Mutations in a minibinder against ZnuA

The target was ZnuA, the periplasmic binding protein of a zinc ABC transporter from Pseudomonadota.

Target sequence: MLFHRIGLALVFGLAGHLAMAQPVLHAVGLENQYADVLAQIGGPYVKVSAIQSDPNTDPHEFEATPRIAAQFRKADLVVENGLGYDSWAAQLLKGGHAKLLSAQALLKLPDSTPNPHLWYRTDTMPAVAAAAAAFFEAKDPAHKAQYQANLKAFDAALAPWKAEIAKVKEDYAGAPVAVTEPVADDLLQEAGLKIMTPFSYELSVMNDTDPAPQDVAAEEALLRDNKVKLFAYNEQVTDPQTEALLALARQHQVQIVPVYELMPSSAKHYQDWMLQATTALNRALAAK

Starting binder sequence: VNPIRPPNTQAGRFRMARLRKKLRFLQRHLAEIQRRLAAFQAEQREQRRTGLASKAARDETQFLIDAANLFIPQTKAKIAAVQRMM

In silico complex, binder last:
Amino acid sequence: MLFHRIGLALVFGLAGHLAMAQPVLHAVGLENQYADVLAQIGGPYVKVSAIQSDPNTDPHEFEATPRIAAQFRKADLVVENGLGYDSWAAQLLKGGHAKLLSAQALLKLPDSTPNPHLWYRTDTMPAVAAAAAAFFEAKDPAHKAQYQANLKAFDAALAPWKAEIAKVKEDYAGAPVAVTEPVADDLLQEAGLKIMTPFSYELSVMNDTDPAPQDVAAEEALLRDNKVKLFAYNEQVTDPQTEALLALARQHQVQIVPVYELMPSSAKHYQDWMLQATTALNRALAAK
Amino acid sequence: VNPIRPPNTQAGRFRMARLRKKLRFLQRHLAEIQRRLAAFQAEQREQRRTGLASKAARDETQFLIDAANLFIPQTKAKIAAVQRMM
Repeated sequence: MLFHRIGLALVFGLAGHLAMAQPVLHAVGLENQYADVLAQIGGPYVKVSAIQSDPNTDPHEFEATPRIAAQFRKADLVVENGLGYDSWAAQLLKGGHAKLLSAQALLKLPDSTPNPHLWYRTDTMPAVAAAAAAFFEAKDPAHKAQYQANLKAFDAALAPWKAEIAKVKEDYAGAPVAVTEPVADDLLQEAGLKIMTPFSYELSVMNDTDPAPQDVAAEEALLRDNKVKLFAYNEQVTDPQTEALLALARQHQVQIVPVYELMPSSAKHYQDWMLQATTALNRALAAK
Repeated sequence: VNPIRPPNTQAGRFRMARLRKKLRFLQRHLAEIQRRLAAFQAEQREQRRTGLASKAARDETQFLIDAANLFIPQTKAKIAAVQRMM
């Protein structure tokens, strides 16, 4: 009897939603975390797609295709990270009607900013969400109230993540950590942790160049001599040298925390991913 | 003129493995774009032969050809740059 009532309500609900609205706008996030935020702000009135969405793919080995370029010509809004992370996109947008929003530009970050992984900052997605809402309101004023409500809801949904950052900082400020590259450095620093890995090592790995031998030796010593509480490993980038460090961390029982450049399928939304990432730091630091 | 020779150290072997992986990826990507360009050009010839394609379909095919012709020399330059480092 309950299943009949639930089934009937579901059918009418689905038919109602299918009859309500066609999307009036098309938005593209170059990375799936940006697309997720666009979808949260745009609701049913914005069709959203992501270009890079496979967390098992190395984003540094991404190359645009003609089919991707065709998707850009159909978009009204494209959101990029900037700082050279996804610089291929701007050339493809020339001569089209799509607005390009850059997270780098919204944050007013100079091109010399060394860490491009802006989604690990607490201020990036609020800026992106606000700019996206303003764009949608301007292009679709009939749904302005819904875009504003979605923005407010998204901003409120970040509160658990910010609270977890504050808790890690309160309990573990100054705790030494090692990394392979700058991916999560902004989160680690916001959480009050001390990154012991030489930054020149991080840049070499990020840029796919050879680290200096002294930097390699320093990084290995951090793990071998247990000078760090955790090792943050980029799960999406494979490199024999960084894999050797992962093996060394395991051999010396250093806590290992994965970091990602694309939102993993285990996260429903960006805010859930950031909370999961920060909770993983807390758990690793609590372990001895 | 002076090709980069891999060192026989462990660090040199890691460097060469990275470069070979990057080169293989770029070469596969170039081959895929070239295959797609040939297919787009074949589609364009069919559109011209039959006269049945809409203006939107013809414009999309031309855009895909133009995008492939933009990416091919860029990818070749990246391949050449990697090869100079090897």

All structures and binding effects here were computed rather than measured, and they may be mistaken.

The first mutant, R18N in helix 1 of the binder, was predicted to diminish binding. Arginine had rested against target D208 and D239 and formed salt bridges with target D208 and D210. The mutant could not be placed reliably on the target, but a short, neutral asparagine presumably could not replace those charge pairs.

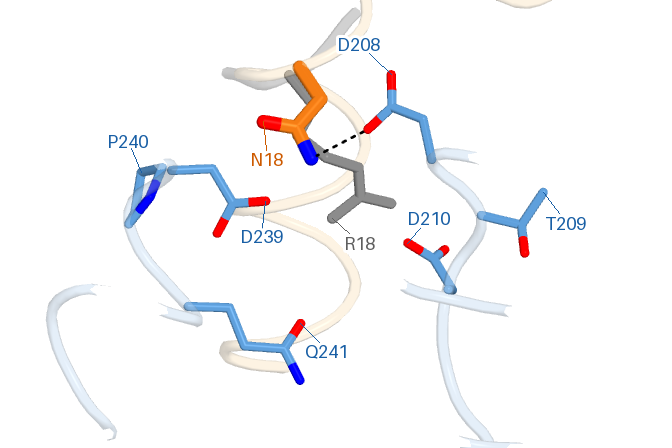
R18N near target D208, D210 and D239, with the old side chain gray, the new one orange and target residues blue. In every panel, a dashed line is a polar contact in that particular model; the text follows the consensus of the predictions, so the two can differ.

R18Y was also inferior to the starting design by the score. Its binding arrangement was uncertain too. Tyrosine offers bulk and a hydroxyl group but no positive charge, suggesting that size alone did not satisfy this acidic patch.

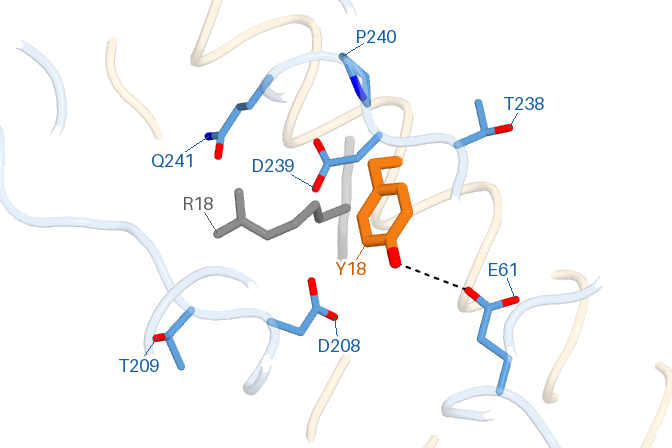
R18Y beside target D208, T209 and D239.

For R18P, the predicted effect was negative, again without a dependable model of the complex. Proline can disrupt a helix, although the loss of arginine's charge was the simplest explanation common to all three substitutions. The binder kept R18.

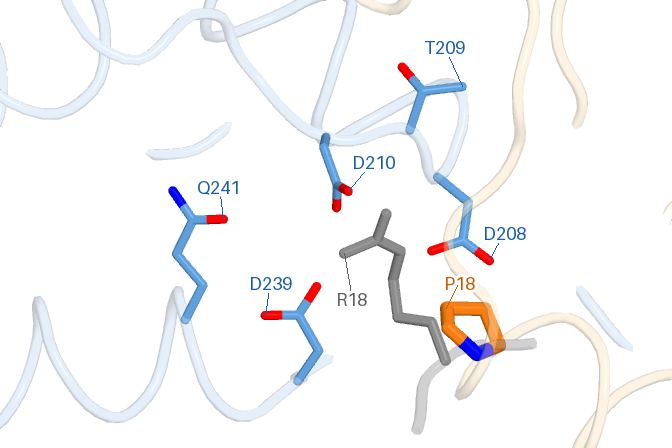
R18P with target D208, D210 and D239.

H29N, farther along helix 1, was predicted to diminish binding. Histidine had lain against E63 in a target loop. The smaller amide may have covered that residue less well than the ring, though the modelled complex was too uncertain to tell. H29 stayed.

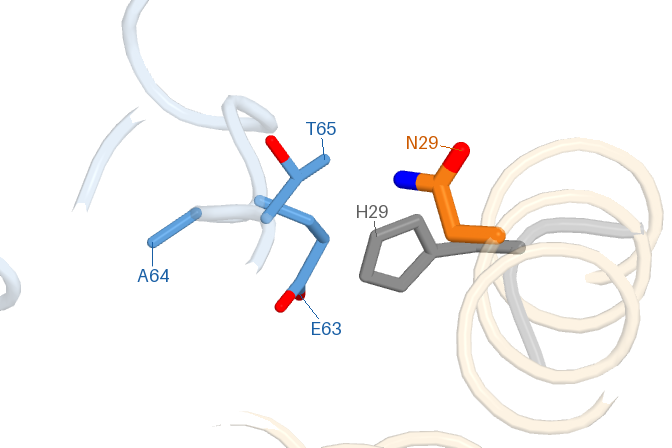
H29N alongside target E63, A64 and T65.

A67Q, in helix 2, was predicted to boost binding greatly, and this mutant became the working design. Alanine had touched only target P66, whereas glutamine also reached target A69, probably filling spare room against that helix. Elsewhere, binder R18 gained a hydrogen bond to the backbone of target D208, and binder E60 a salt bridge with target K74. Binder R15 lost its packing and salt bridge with target D210, and binder K21 a hydrogen bond to target T238, so the benefit may have involved a wider adjustment.

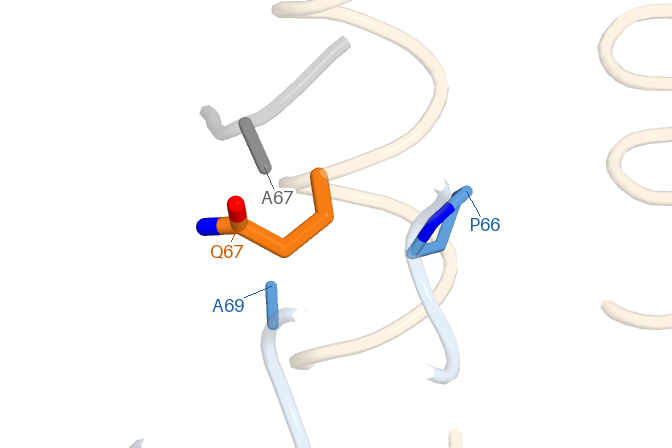
A67Q next to target P66 and A69.

F71T, a helical turn away, was far inferior to the working design by the score. Phenylalanine had nestled among target A64, T65, P66 and L92. No trustworthy placement emerged for the mutant, whose threonine was probably too small to span this largely nonpolar patch.

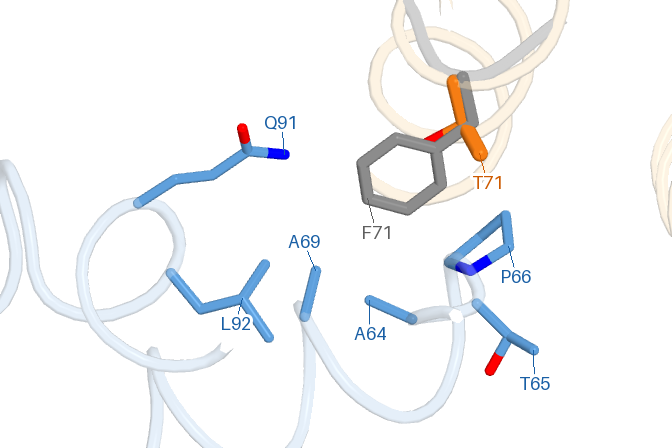
F71T laid onto the earlier design's pose, with target A64, T65, P66 and L92.

The predicted effect of F71H was strongly negative as well. Its contacts could not be established, but histidine is smaller and more polar than phenylalanine, so a ring alone seemed insufficient. F71 was retained.

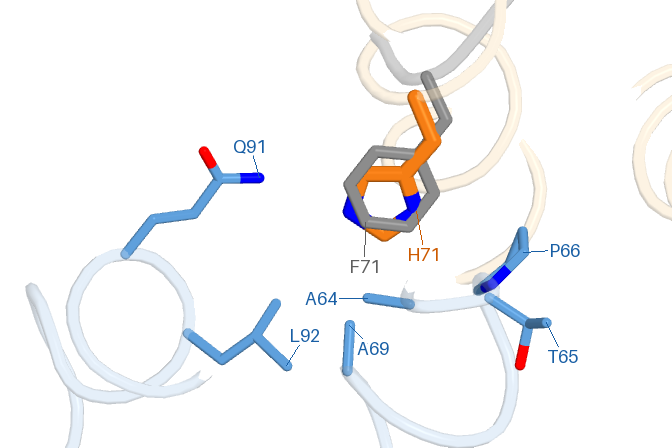
F71H superimposed on the earlier design's pose, among target A64, T65, P66 and L92.

K21R, in helix 1, left predicted binding essentially unchanged. Both side chains leaned on target E61, and arginine added a salt bridge to it. Meanwhile, binder E60 lost a salt bridge with target R67, perhaps cancelling the gain. The working design kept lysine.

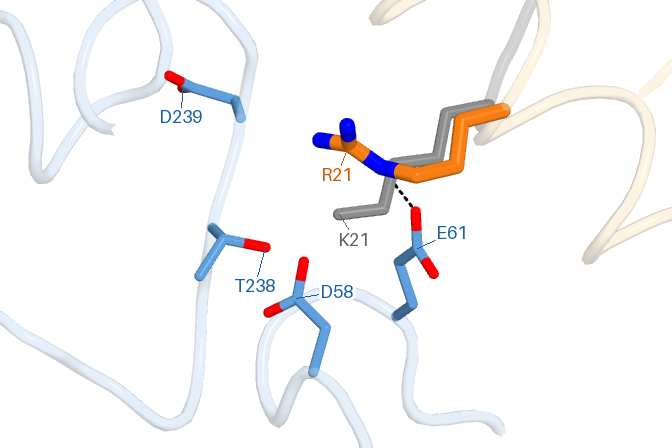
K21R near target D58, E61 and T238.

In helix 2, F63I was predicted to diminish binding sharply and was set aside. The phenyl ring had covered A69, A70 and R73 on the target helix. The mutant's position on the target was unresolved. Since isoleucine is also hydrophobic, the ring's reach and flat face were likely what mattered.

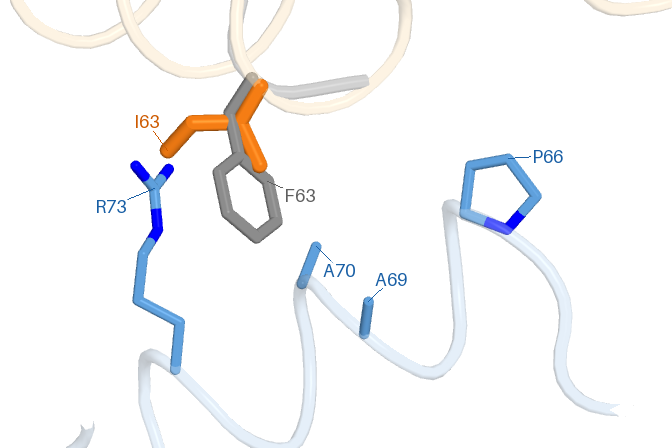
F63I overlaid on the earlier design's pose, beside target A69, A70 and R73.

Q67V had a large negative predicted effect, so glutamine remained. It had contacted target P66 and A69, while valine yielded no reliable complex. Together with the alanine result, this suggested a need for length. Valine's branching close to the backbone also suits helices poorly.

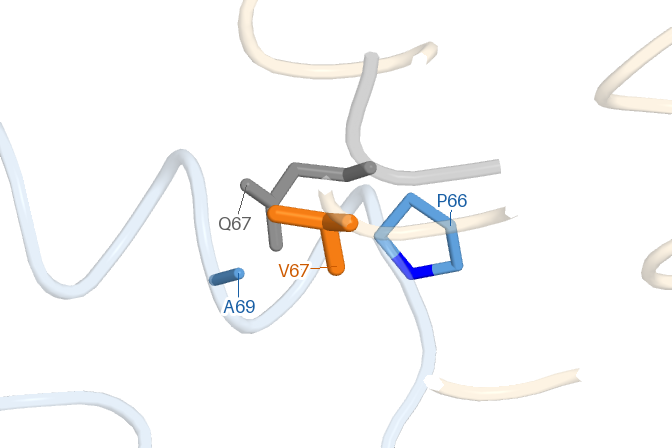
Q67V with target P66 and A69.

By the score, L64M in helix 2 was far inferior. Leucine had touched target P66 and R67, but methionine held only the proline. Binder F40 also lost contact with target P66, and binder E60 traded salt bridges with target R67 and K74 for one with target R73. Leucine, whose shape apparently supported the neighboring contacts, was kept.

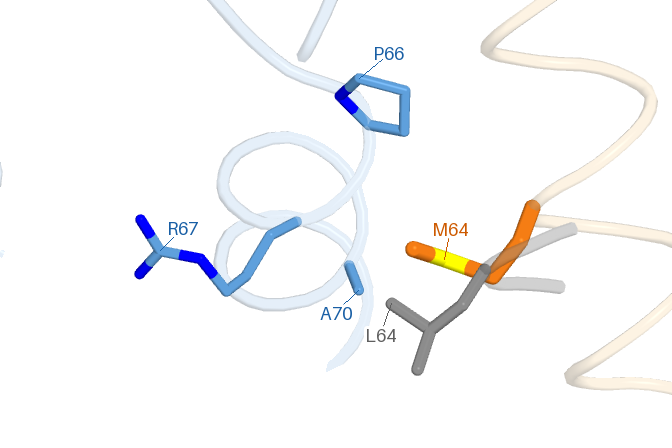
L64M alongside target P66, R67 and A70.

The helix 1 mutation R36E was predicted to boost binding and joined A67Q in the working design. Arginine had made no consistent contact, and in the starting model it had sat near the like charge of target R67. Glutamate formed a salt bridge with that residue, plausibly turning repulsion into attraction. Binder E60 gave up its own bridge to target R67, while binder I33 and F40 gained packing against target P66 and R67, respectively.

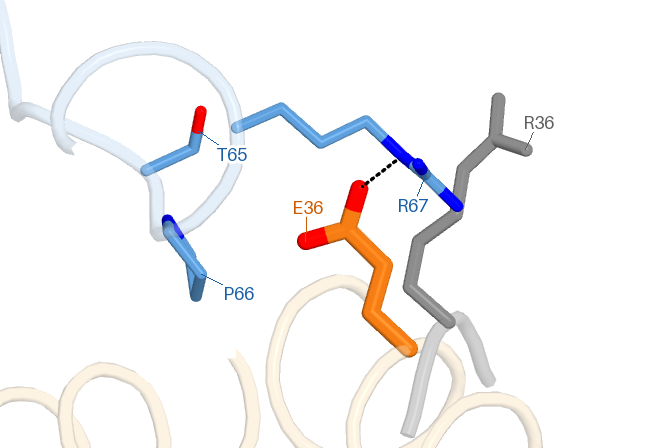
R36E near target T65, P66 and R67.

E32F, one turn earlier, was superior by the score and was carried forward too. Glutamate had lacked a steady partner on the target, whereas phenylalanine settled against target T65. Binder I33 also reached that threonine, and binder A11 met target D210. The ring probably extended the buried surface along the target loop.

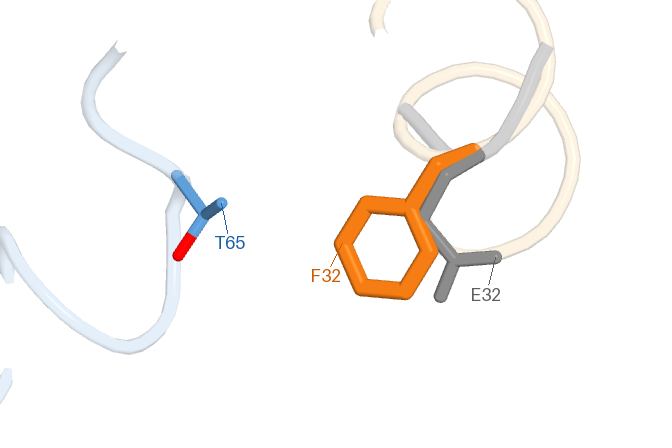
E32F beside target T65.

F14Y, early in helix 1, was about level with the working design by the score and was not adopted. Tyrosine preserved the ring's contact with target P240 and added target Q241. Binder K21 gained a salt bridge with target D58, while binder A11 parted from target D210. Either aromatic side chain seemed adequate here.

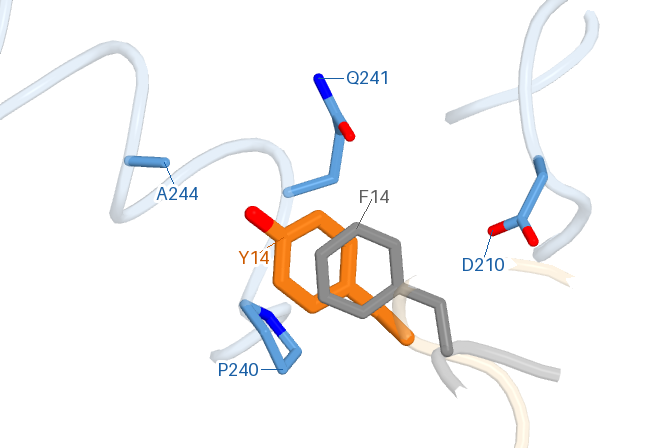
F14Y with target D210, P240 and Q241.

For A68L in helix 2, the predicted effect was strongly negative, and alanine stayed. It had only grazed target P66, which leucine contacted more fully. However, binder I33 lost its hold on target T65 and P66, and binder E36 its salt bridge with target R67. The extra bulk may have crowded helix 1 away from the target.

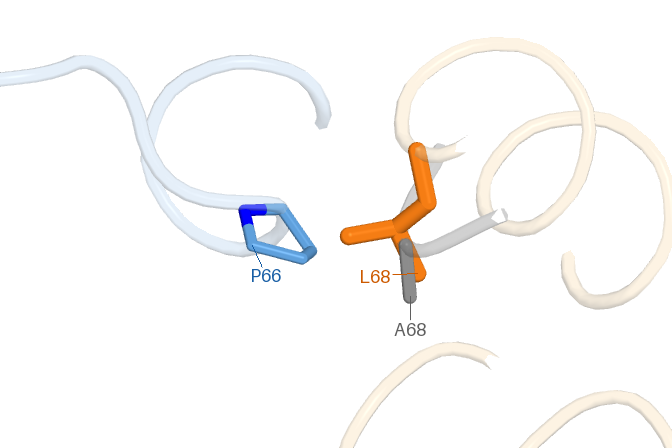
A68L next to target P66.

The best design overall combined E32F, R36E and A67Q. It was far superior to the start by the score, and its interface was modelled with confidence.

Final binder sequence: VNPIRPPNTQAGRFRMARLRKKLRFLQRHLAFIQRELAAFQAEQREQRRTGLASKAARDETQFLIDQANLFIPQTKAKIAAVQRMM

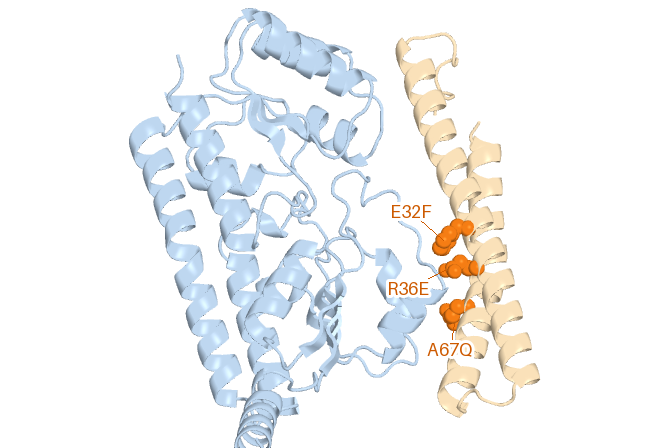
The final complex, with the target pale blue, the binder pale orange and the side chains from E32F, R36E and A67Q as orange spheres.

The predictions favored a binder fitted closely around target P66 and its neighbors. On helix 2, that meant phenylalanine at positions 63 and 71, leucine at 64, the reach of glutamine at 67 and a small residue at 68. On helix 1, it meant phenylalanine at 32 against target T65 and histidine at 29 against target E63, with phenylalanine or tyrosine acceptable at 14.

They also favored locally matched charges: binder R18 facing target D208 and D210, binder E36 facing target R67, and either lysine or arginine at binder position 21 near target E61. They argued against removing the charge at binder position 18, placing a positive charge at 36, shrinking the rings at 63 and 71, or enlarging 68 at the expense of surrounding contacts.